The target is a MoaD/ThiS family protein from Methanosarcinales, possibly a single domain of it. The site is a largely hydrophobic face of its strands, bordered by loops and a short helical stretch, with acidic residues around the rim.

Target sequence: MEITVSICTNVVQRECITVDESSTYDDVLERFDINPETVVVLQNDAPQPFDKIVLPDGEITILVIASGG

Starting design, a 94-residue minibinder: GENRMELIELIREIIRLYKRNPEEFEEAVKKFAKAEDEESRERLAREFLGKRLGDSASDEYVDRLTKAFISFFKAFRDNAKKFLKFFKIQAKSQ

Predicted structure:
Amino acid sequence: MEITVSICTNVVQRECITVDESSTYDDVLERFDINPETVVVLQNDAPQPFDKIVLPDGEITILVIASGG
Amino acid sequence: GENRMELIELIREIIRLYKRNPEEFEEAVKKFAKAEDEESRERLAREFLGKRLGDSASDEYVDRLTKAFISFFKAFRDNAKKFLKFFKIQAKSQ
Repeated sequence: MEITVSICTNVVQRECITVDESSTYDDVLERFDINPETVVVLQNDAPQPFDKIVLPDGEITILVIASGG
Repeated sequence: GENRMELIELIREIIRLYKRNPEEFEEAVKKFAKAEDEESRERLAREFLGKRLGDSASDEYVDRLTKAFISFFKAFRDNAKKFLKFFKIQAKSQ
């Protein structure tokens, strides 16, 4: 399935990628080589647990917290 | 902007409140986790957040921050230890 991911640092970078339908938010973070301890993952107006299978609809936002810049 | 942008800012505020006084935040979260039901947990969270924001924060803002806080806690499966571990990592990474 295709998903849209916005990576929010000081700027917003949008990417469209294809993932397996059993993919979790952890798998998405690994795809971008992002340390899960440094981010919050948001989808459908809510933070999402990393071990949950990605919801089929809605843009995924990876909010980078730790670096600040 | 959008609902997404508001959620982002509310999450940033929660993290800022932790950094301001980590021990008080941790004690509050442990009490929230022991609440008997969701209504009690929300009431405890609202009381804590309202007190920390002070009199200048509107009731509407405190309400929105409380709902974001509860949603954020649910992303950690209502597990206070996992939730607080995330915050401890953020504070030490600076």

The binder meets the site with helices 1, 4 and 5 and the loop after helix 4. Each round makes replacements in the template, the best binder so far, and is judged against it. All structures and binding effects here are computed, and none has been measured.

Round 1 makes S93L in helix 5, and the design is predicted to bind more tightly. Ser93 only grazes target Ala66, whereas leucine packs against it, probably because its longer nonpolar side chain can reach the alanine methyl group. Binder Phe86 loses contact with target Val39, but Leu93 enters the template.

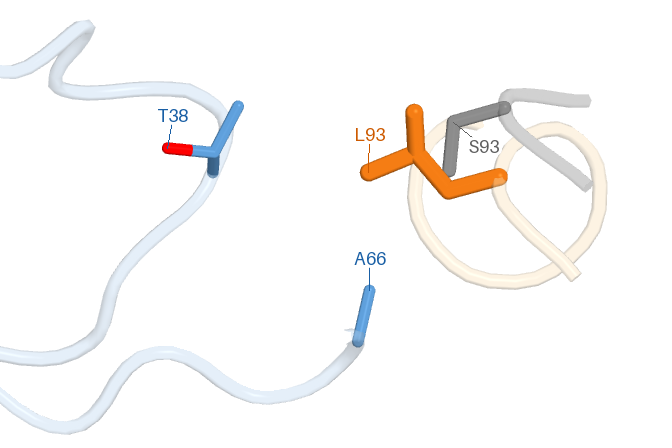
S93L beside target Thr38 and Ala66, with the old side chain gray, the new one orange and target residues blue. Dashes in these pictures mark polar contacts in a single prediction; the text goes by what most predictions agree on, which may be fewer bonds.

Round 2 tries N3F near the start of helix 1, and predicted binding is reduced. Both side chains merely brush target Asp45, so the contacts do not explain the loss, though an aromatic ring gains little beside a carboxylate. Asn3 stays.

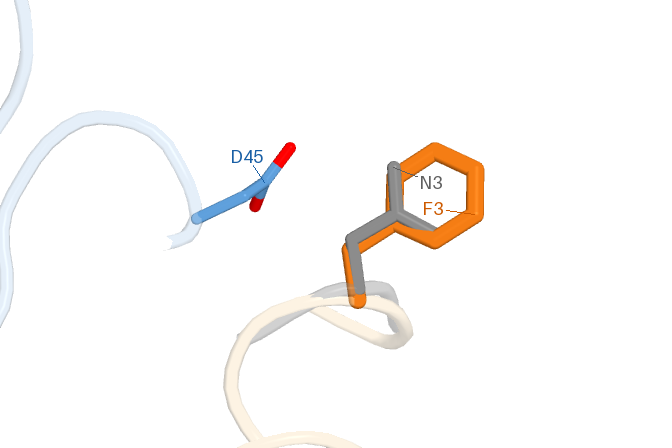
N3F with target Asp45.

Round 3 combines I14Q, K85R and Q90N, and the calculation favors the result. Position 14, in helix 1, has no lasting target contact either way. In helix 5, Arg85 keeps the lysine's salt bridge to target Glu37, while the shorter Asn90 still hydrogen-bonds to the Glu37 backbone and rests on target Ile65. With the same partners before and after, the source of the gain is unclear. All three are carried forward.

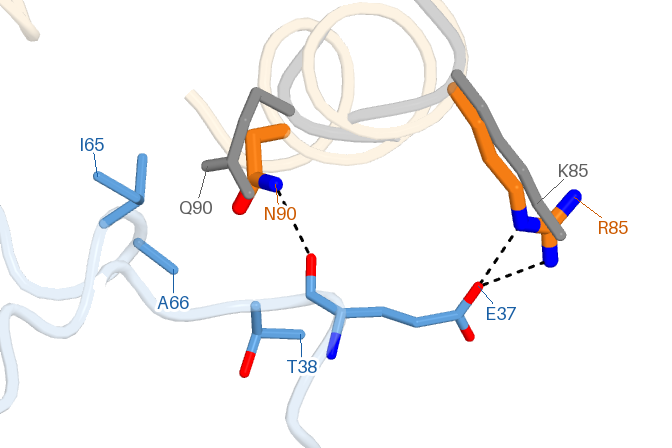
Q90N and K85R with target Glu37, Thr38, Ile65 and Ala66.

Round 4 pairs A75L with F86E and ranks far lower, with no reliable model of the complex. In the template, Ala75 of helix 4 fits against target Pro47 and Gln48, and Phe86 of helix 5 covers target Val40 and Ile65. Leucine may crowd the first spot, and glutamate would put a charge on the second, hydrophobic one. Neither is kept.

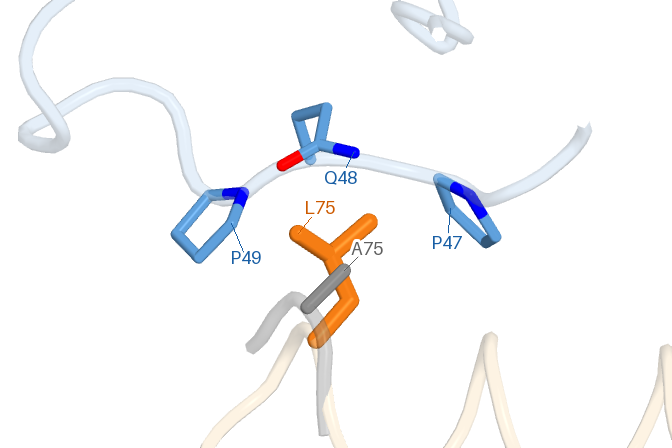
A75L with target Pro47, Gln48 and Pro49.

With F72L and R77H, round 5 is expected to be a stronger binder. Leu72 in helix 4 retains the phenylalanine's packing on target Val40 and Pro47. In the following loop, Arg77's salt bridge to target Asp51 gives way to a histidine that hydrogen-bonds to Asp51 and packs on it and Pro49. Binder Ile11 and Ala75 also gain packing on target Leu63 and Pro49, respectively, suggesting that the smaller pair allows a closer fit. Both join the template.

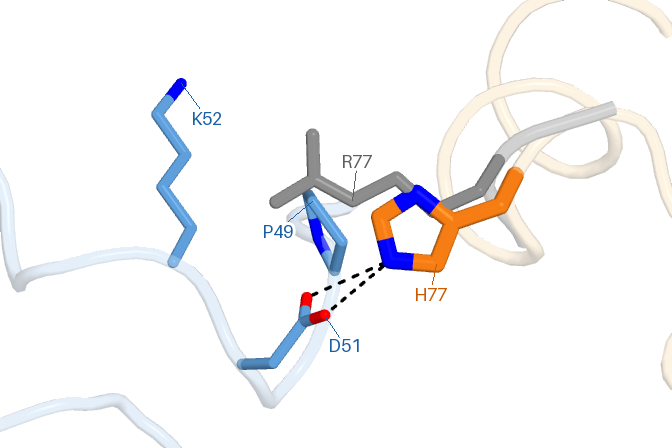
R77H with target Pro49, Asp51 and Lys52.

Round 6 brings L7Q, R85Q and I89A, and is predicted to bind much more weakly. Leu7 in helix 1 lies on target Leu42, Asp45 and Ala46, of which glutamine keeps only Asp45. Gln85 gives up the salt bridge to target Glu37, and Ala89 hardly reaches that residue, which isoleucine packs against. Hydrogen bonds to the target backbone at Glu37 and Ile65 also disappear. The losses probably add up, and the template stands.

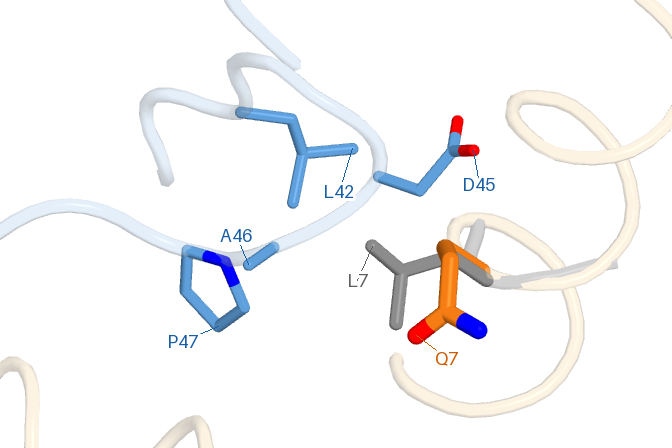
L7Q with target Leu42, Asp45, Ala46 and Pro47.

In round 7, E2D and R4F are strongly disfavored by the calculation. Position 2 stays clear of the target. Arg4, in helix 1, forms a salt bridge with target Glu59 and a hydrogen bond with Thr61. Phenylalanine instead packs on target Cys8, Leu42, Thr61 and Leu63, and the helix's other contacts shift. The added hydrophobic contact seems a poor trade for the polar bonds, and both replacements are dropped.

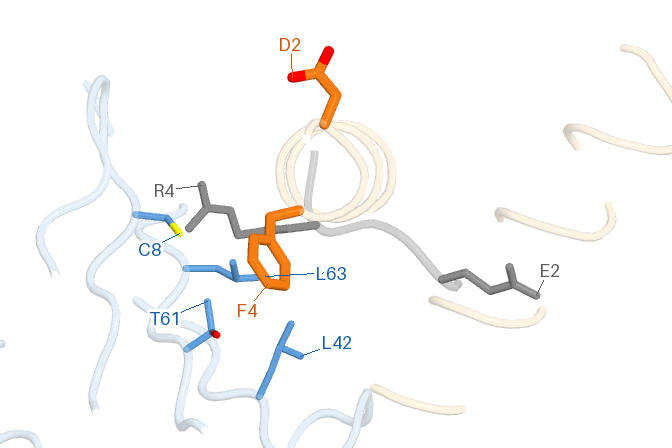
R4F and E2D with target Cys8, Leu42, Thr61 and Leu63, the old binder laid onto the new pose.

Round 8 makes I8L and I15V in helix 1, and predicted binding is improved. Ile8 contacts target Leu63, while leucine, branching farther from the backbone, spans Leu63 and Ile65. Val15 largely withdraws from Ile65. Binder Arg4 and Met5 now reach target Cys8, and binder Leu7 moves from target Asp45 and Ala46 to Leu63, which binder Ile11 leaves. The helix appears to sit better on the hydrophobic strands, and the pair is adopted.

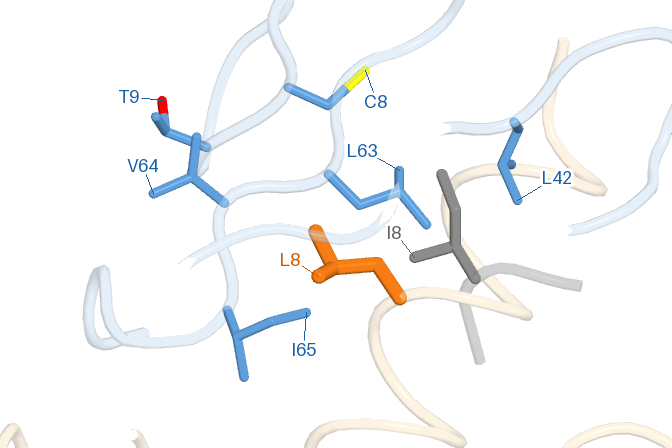
I8L with target Cys8, Thr9, Leu42, Leu63, Val64 and Ile65.

L7I, L8V and S71W make up round 9, which ranks much lower. Ile7 holds target Leu63 but loses Leu42, and Val8 keeps the leucine's partners. In helix 4, tryptophan extends Ser71's contact with target Pro47 to Val40 and Leu42. Binder Met5, Ala75 and Leu93 each lose a contact, so the large ring may be displacing the binder. The template is unchanged.

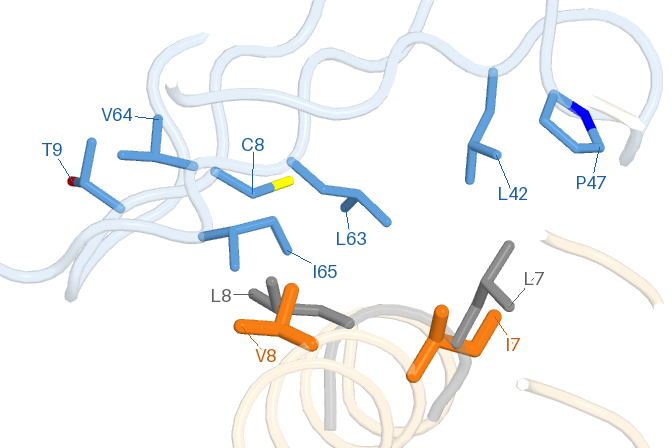
L8V and L7I with target Cys8, Thr9, Leu42, Pro47, Leu63, Val64 and Ile65.

Round 10 tests L72F and N90E, and is expected to be a far weaker binder, with no trustworthy pose. Phe72 is accommodated over target Val40 in earlier templates, so suspicion falls on Glu90. Unlike asparagine or glutamine, it cannot donate a side-chain hydrogen bond to the target backbone, and it brings negative charge near target Glu37. The pair is discarded.

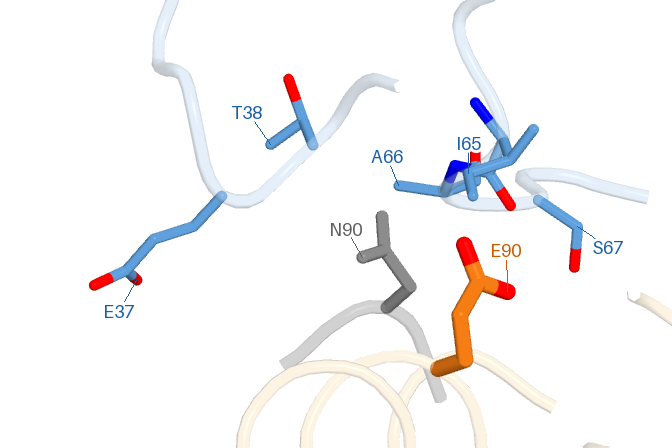
N90E with target Glu37, Thr38, Ile65, Ala66 and Ser67.

For round 11, with R4F, F86K and Q94L, predicted binding is sharply reduced and the binder cannot be placed with confidence. Phe4 removes the arginine's bonds to target Ser6, Thr61 and Glu59, and Lys86 puts a charge where the ring covers target Val40 and Ile65. Either could be responsible, while the terminal Gln94 has little contact to lose. None is retained.

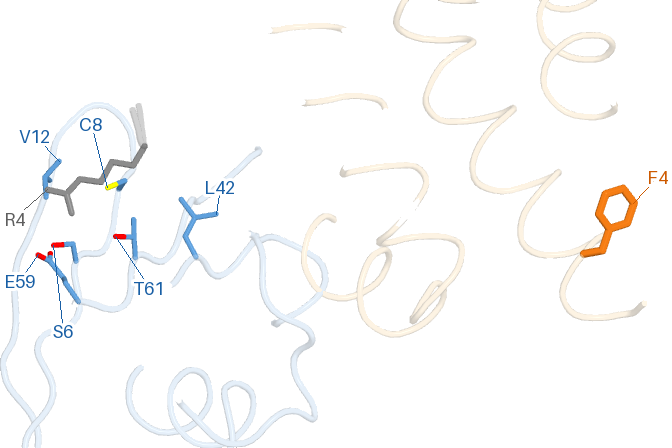
R4F with target Ser6, Cys8, Val12, Leu42, Glu59 and Thr61, the variant laid onto the earlier design's pose.

Round 12 introduces R4Y, S71Y and I89N, and the calculation strongly disfavors them. Tyr4 abandons target Glu59 and Ser6 for Leu42 and a hydrogen bond to Asp45. Tyr71 also reaches target Leu42 and bonds to the Asp45 backbone, while Asn89 trades packing on target Glu37 for a hydrogen bond. Binder Leu7 and Ile11 lose target Leu42 and Val40, respectively, so the new bonds may come at the cost of the central packing. The template stays.

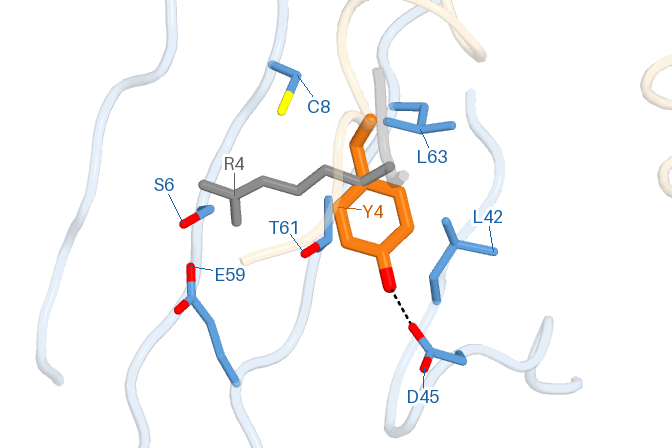
R4Y with target Ser6, Cys8, Leu42, Asp45, Glu59, Thr61 and Leu63.

Round 13, L8F with L72R, ranks far lower and yields no dependable pose. The two leucines cover target Leu63, Ile65 and Val40. Phenylalanine may be too bulky at position 8, and arginine at 72 would press a charge against valine. Both leucines remain.

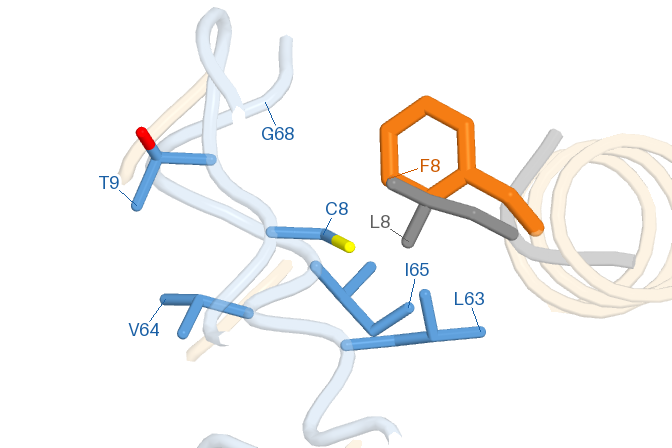
L8F with target Cys8, Thr9, Leu63, Val64, Ile65 and Gly68.

Round 14 applies R4P, I11P and A75V, and is predicted to bind far more weakly, again without a credible complex. The prolines remove Arg4's polar bonds and Ile11's packing on target Val40 and Ile65. They also lack the backbone NH and may distort helix 1, while Val75 adds bulk against target Pro47 and Gln48. All are set aside.

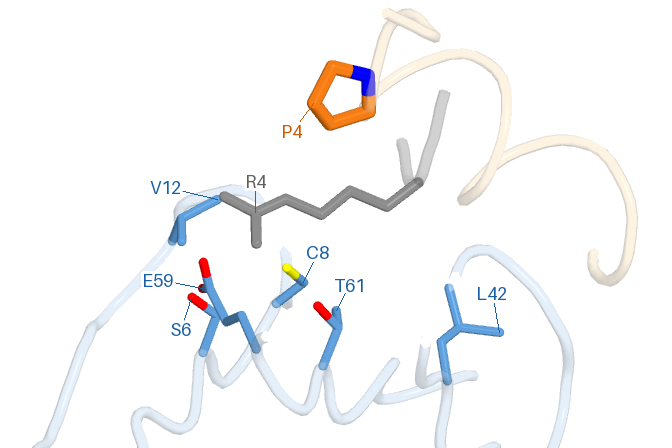
R4P with target Ser6, Cys8, Val12, Leu42, Glu59 and Thr61, the variant laid onto the earlier design's pose.

In round 15, E42I and L65M leave predicted binding essentially unchanged. These binder positions, in helices 3 and 4, make no sustained target contact before or after. They are not carried forward.

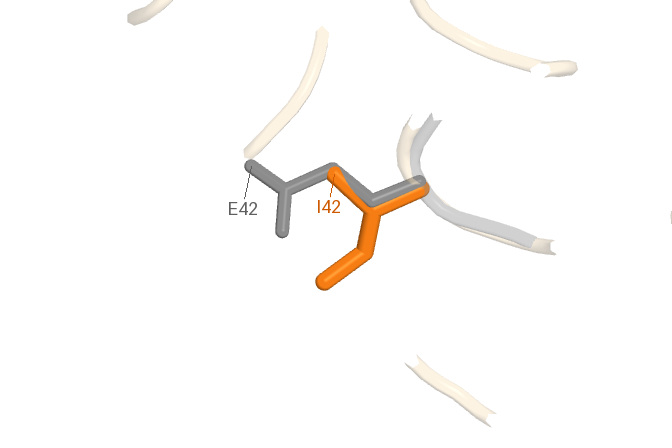
E42I, with no target residue close enough to draw.

Round 16 repeats E42I and L65M with S71A added, and ranks about level with the template. Alanine rests on target Pro47 as serine does, suggesting that the hydroxyl contributes little. The template is kept.

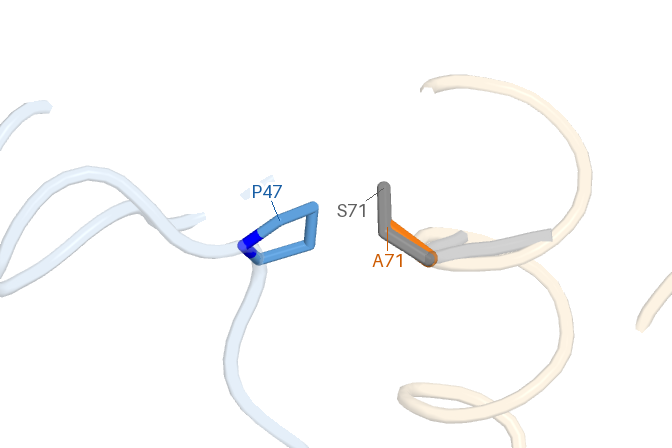
S71A with target Pro47.

T66S and A80V, in round 17, are neither favored nor disfavored to any real degree. Old and new side chains in helices 4 and 5 stay off the target, which likely explains the indifference. Neither is adopted.

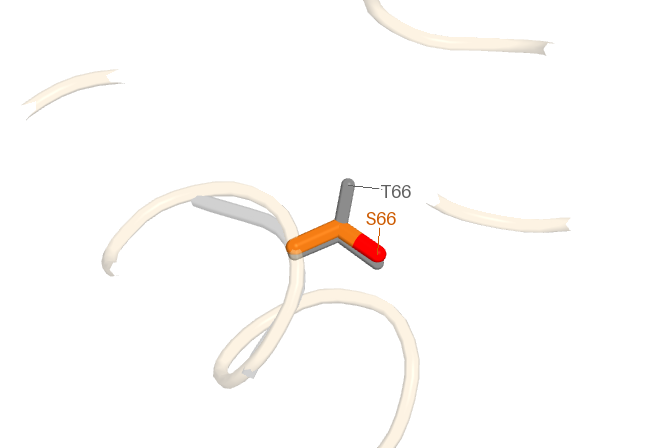
T66S, with no target residue near enough to show.

Round 18 makes R4Y, L72V and L93F, and is expected to be a much weaker binder. Tyr4 packs on target Cys8, Val12, Thr61 and Leu63 but makes none of the arginine's polar bonds. The shorter Val72 only skims target Val40, and Phe93 keeps target Ala66 while losing the leucine's contact with Thr38. Any of these may contribute, and the template holds.

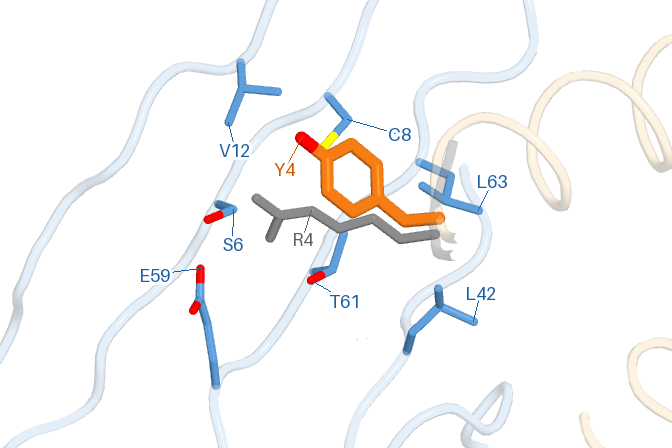
R4Y with target Ser6, Cys8, Val12, Leu42, Glu59, Thr61 and Leu63.

With R4N, L8P and F86I, round 19 ranks lower. Asn4 no longer engages the target. Pro8 contacts target Leu42 and Leu63 but not Ile65, and Ile86 keeps Ile65 while exchanging target Val40 for Glu37. Binder Leu7 slides back toward target Asp45 and Ala46, suggesting that helix 1 loses the seating gained in round 8. These replacements are not kept.

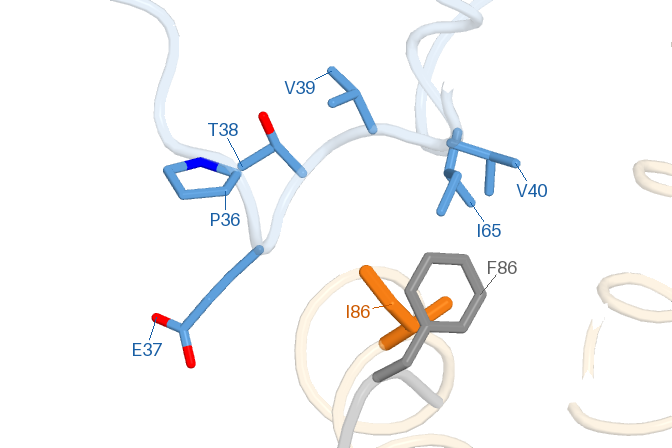
F86I with target Pro36, Glu37, Thr38, Val39, Val40 and Ile65.

The best design overall is the round 8 template, which carries I8L, I14Q, I15V, F72L, R77H, K85R, Q90N and S93L. It is predicted to bind much more tightly than the start, with a confidently modelled interface.

Final sequence: GENRMELLELIREQVRLYKRNPEEFEEAVKKFAKAEDEESRERLAREFLGKRLGDSASDEYVDRLTKAFISLFKAFHDNAKKFLRFFKINAKLQ

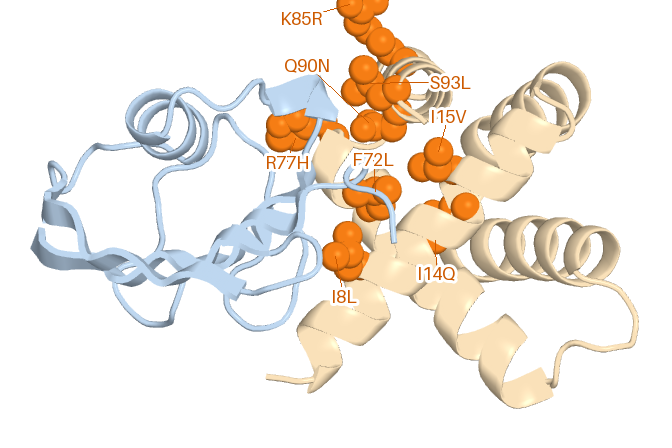
The final complex, with the target pale blue, the binder pale orange and side chains that differ from the start as orange spheres.

The predictions favor a hydrophobic center, with binder Leu7, Leu8, Ile11, Leu72 and Phe86 covering target Val40, Leu42, Leu63 and Ile65. Leucine at binder position 93 extends this cover to target Thr38 and Ala66. Against the target's Pro47 loop, they favor small side chains: serine or alanine at 71 and alanine at 75.

At the rim, the favored binder supplies positive charges and hydrogen-bond donors. Arg4 meets target Glu59, Ser6 and Thr61, Arg12 bonds to the backbone of target Val64 and Ile65, and His77 meets target Asp51. Target Glu37 takes a salt bridge from Arg85, packing from Ile89 and a backbone hydrogen bond from Asn90.

The calculation disfavors every design that replaces binder Arg4, puts a charge at 72, 86 or 90, enlarges 71 or 75, or places proline in helix 1. These changes all come in combinations, so their individual costs are inferred. Phenylalanine at position 3 is disfavored on its own, while the replacements tried at binder positions 42, 65, 66 and 80 make little predicted difference.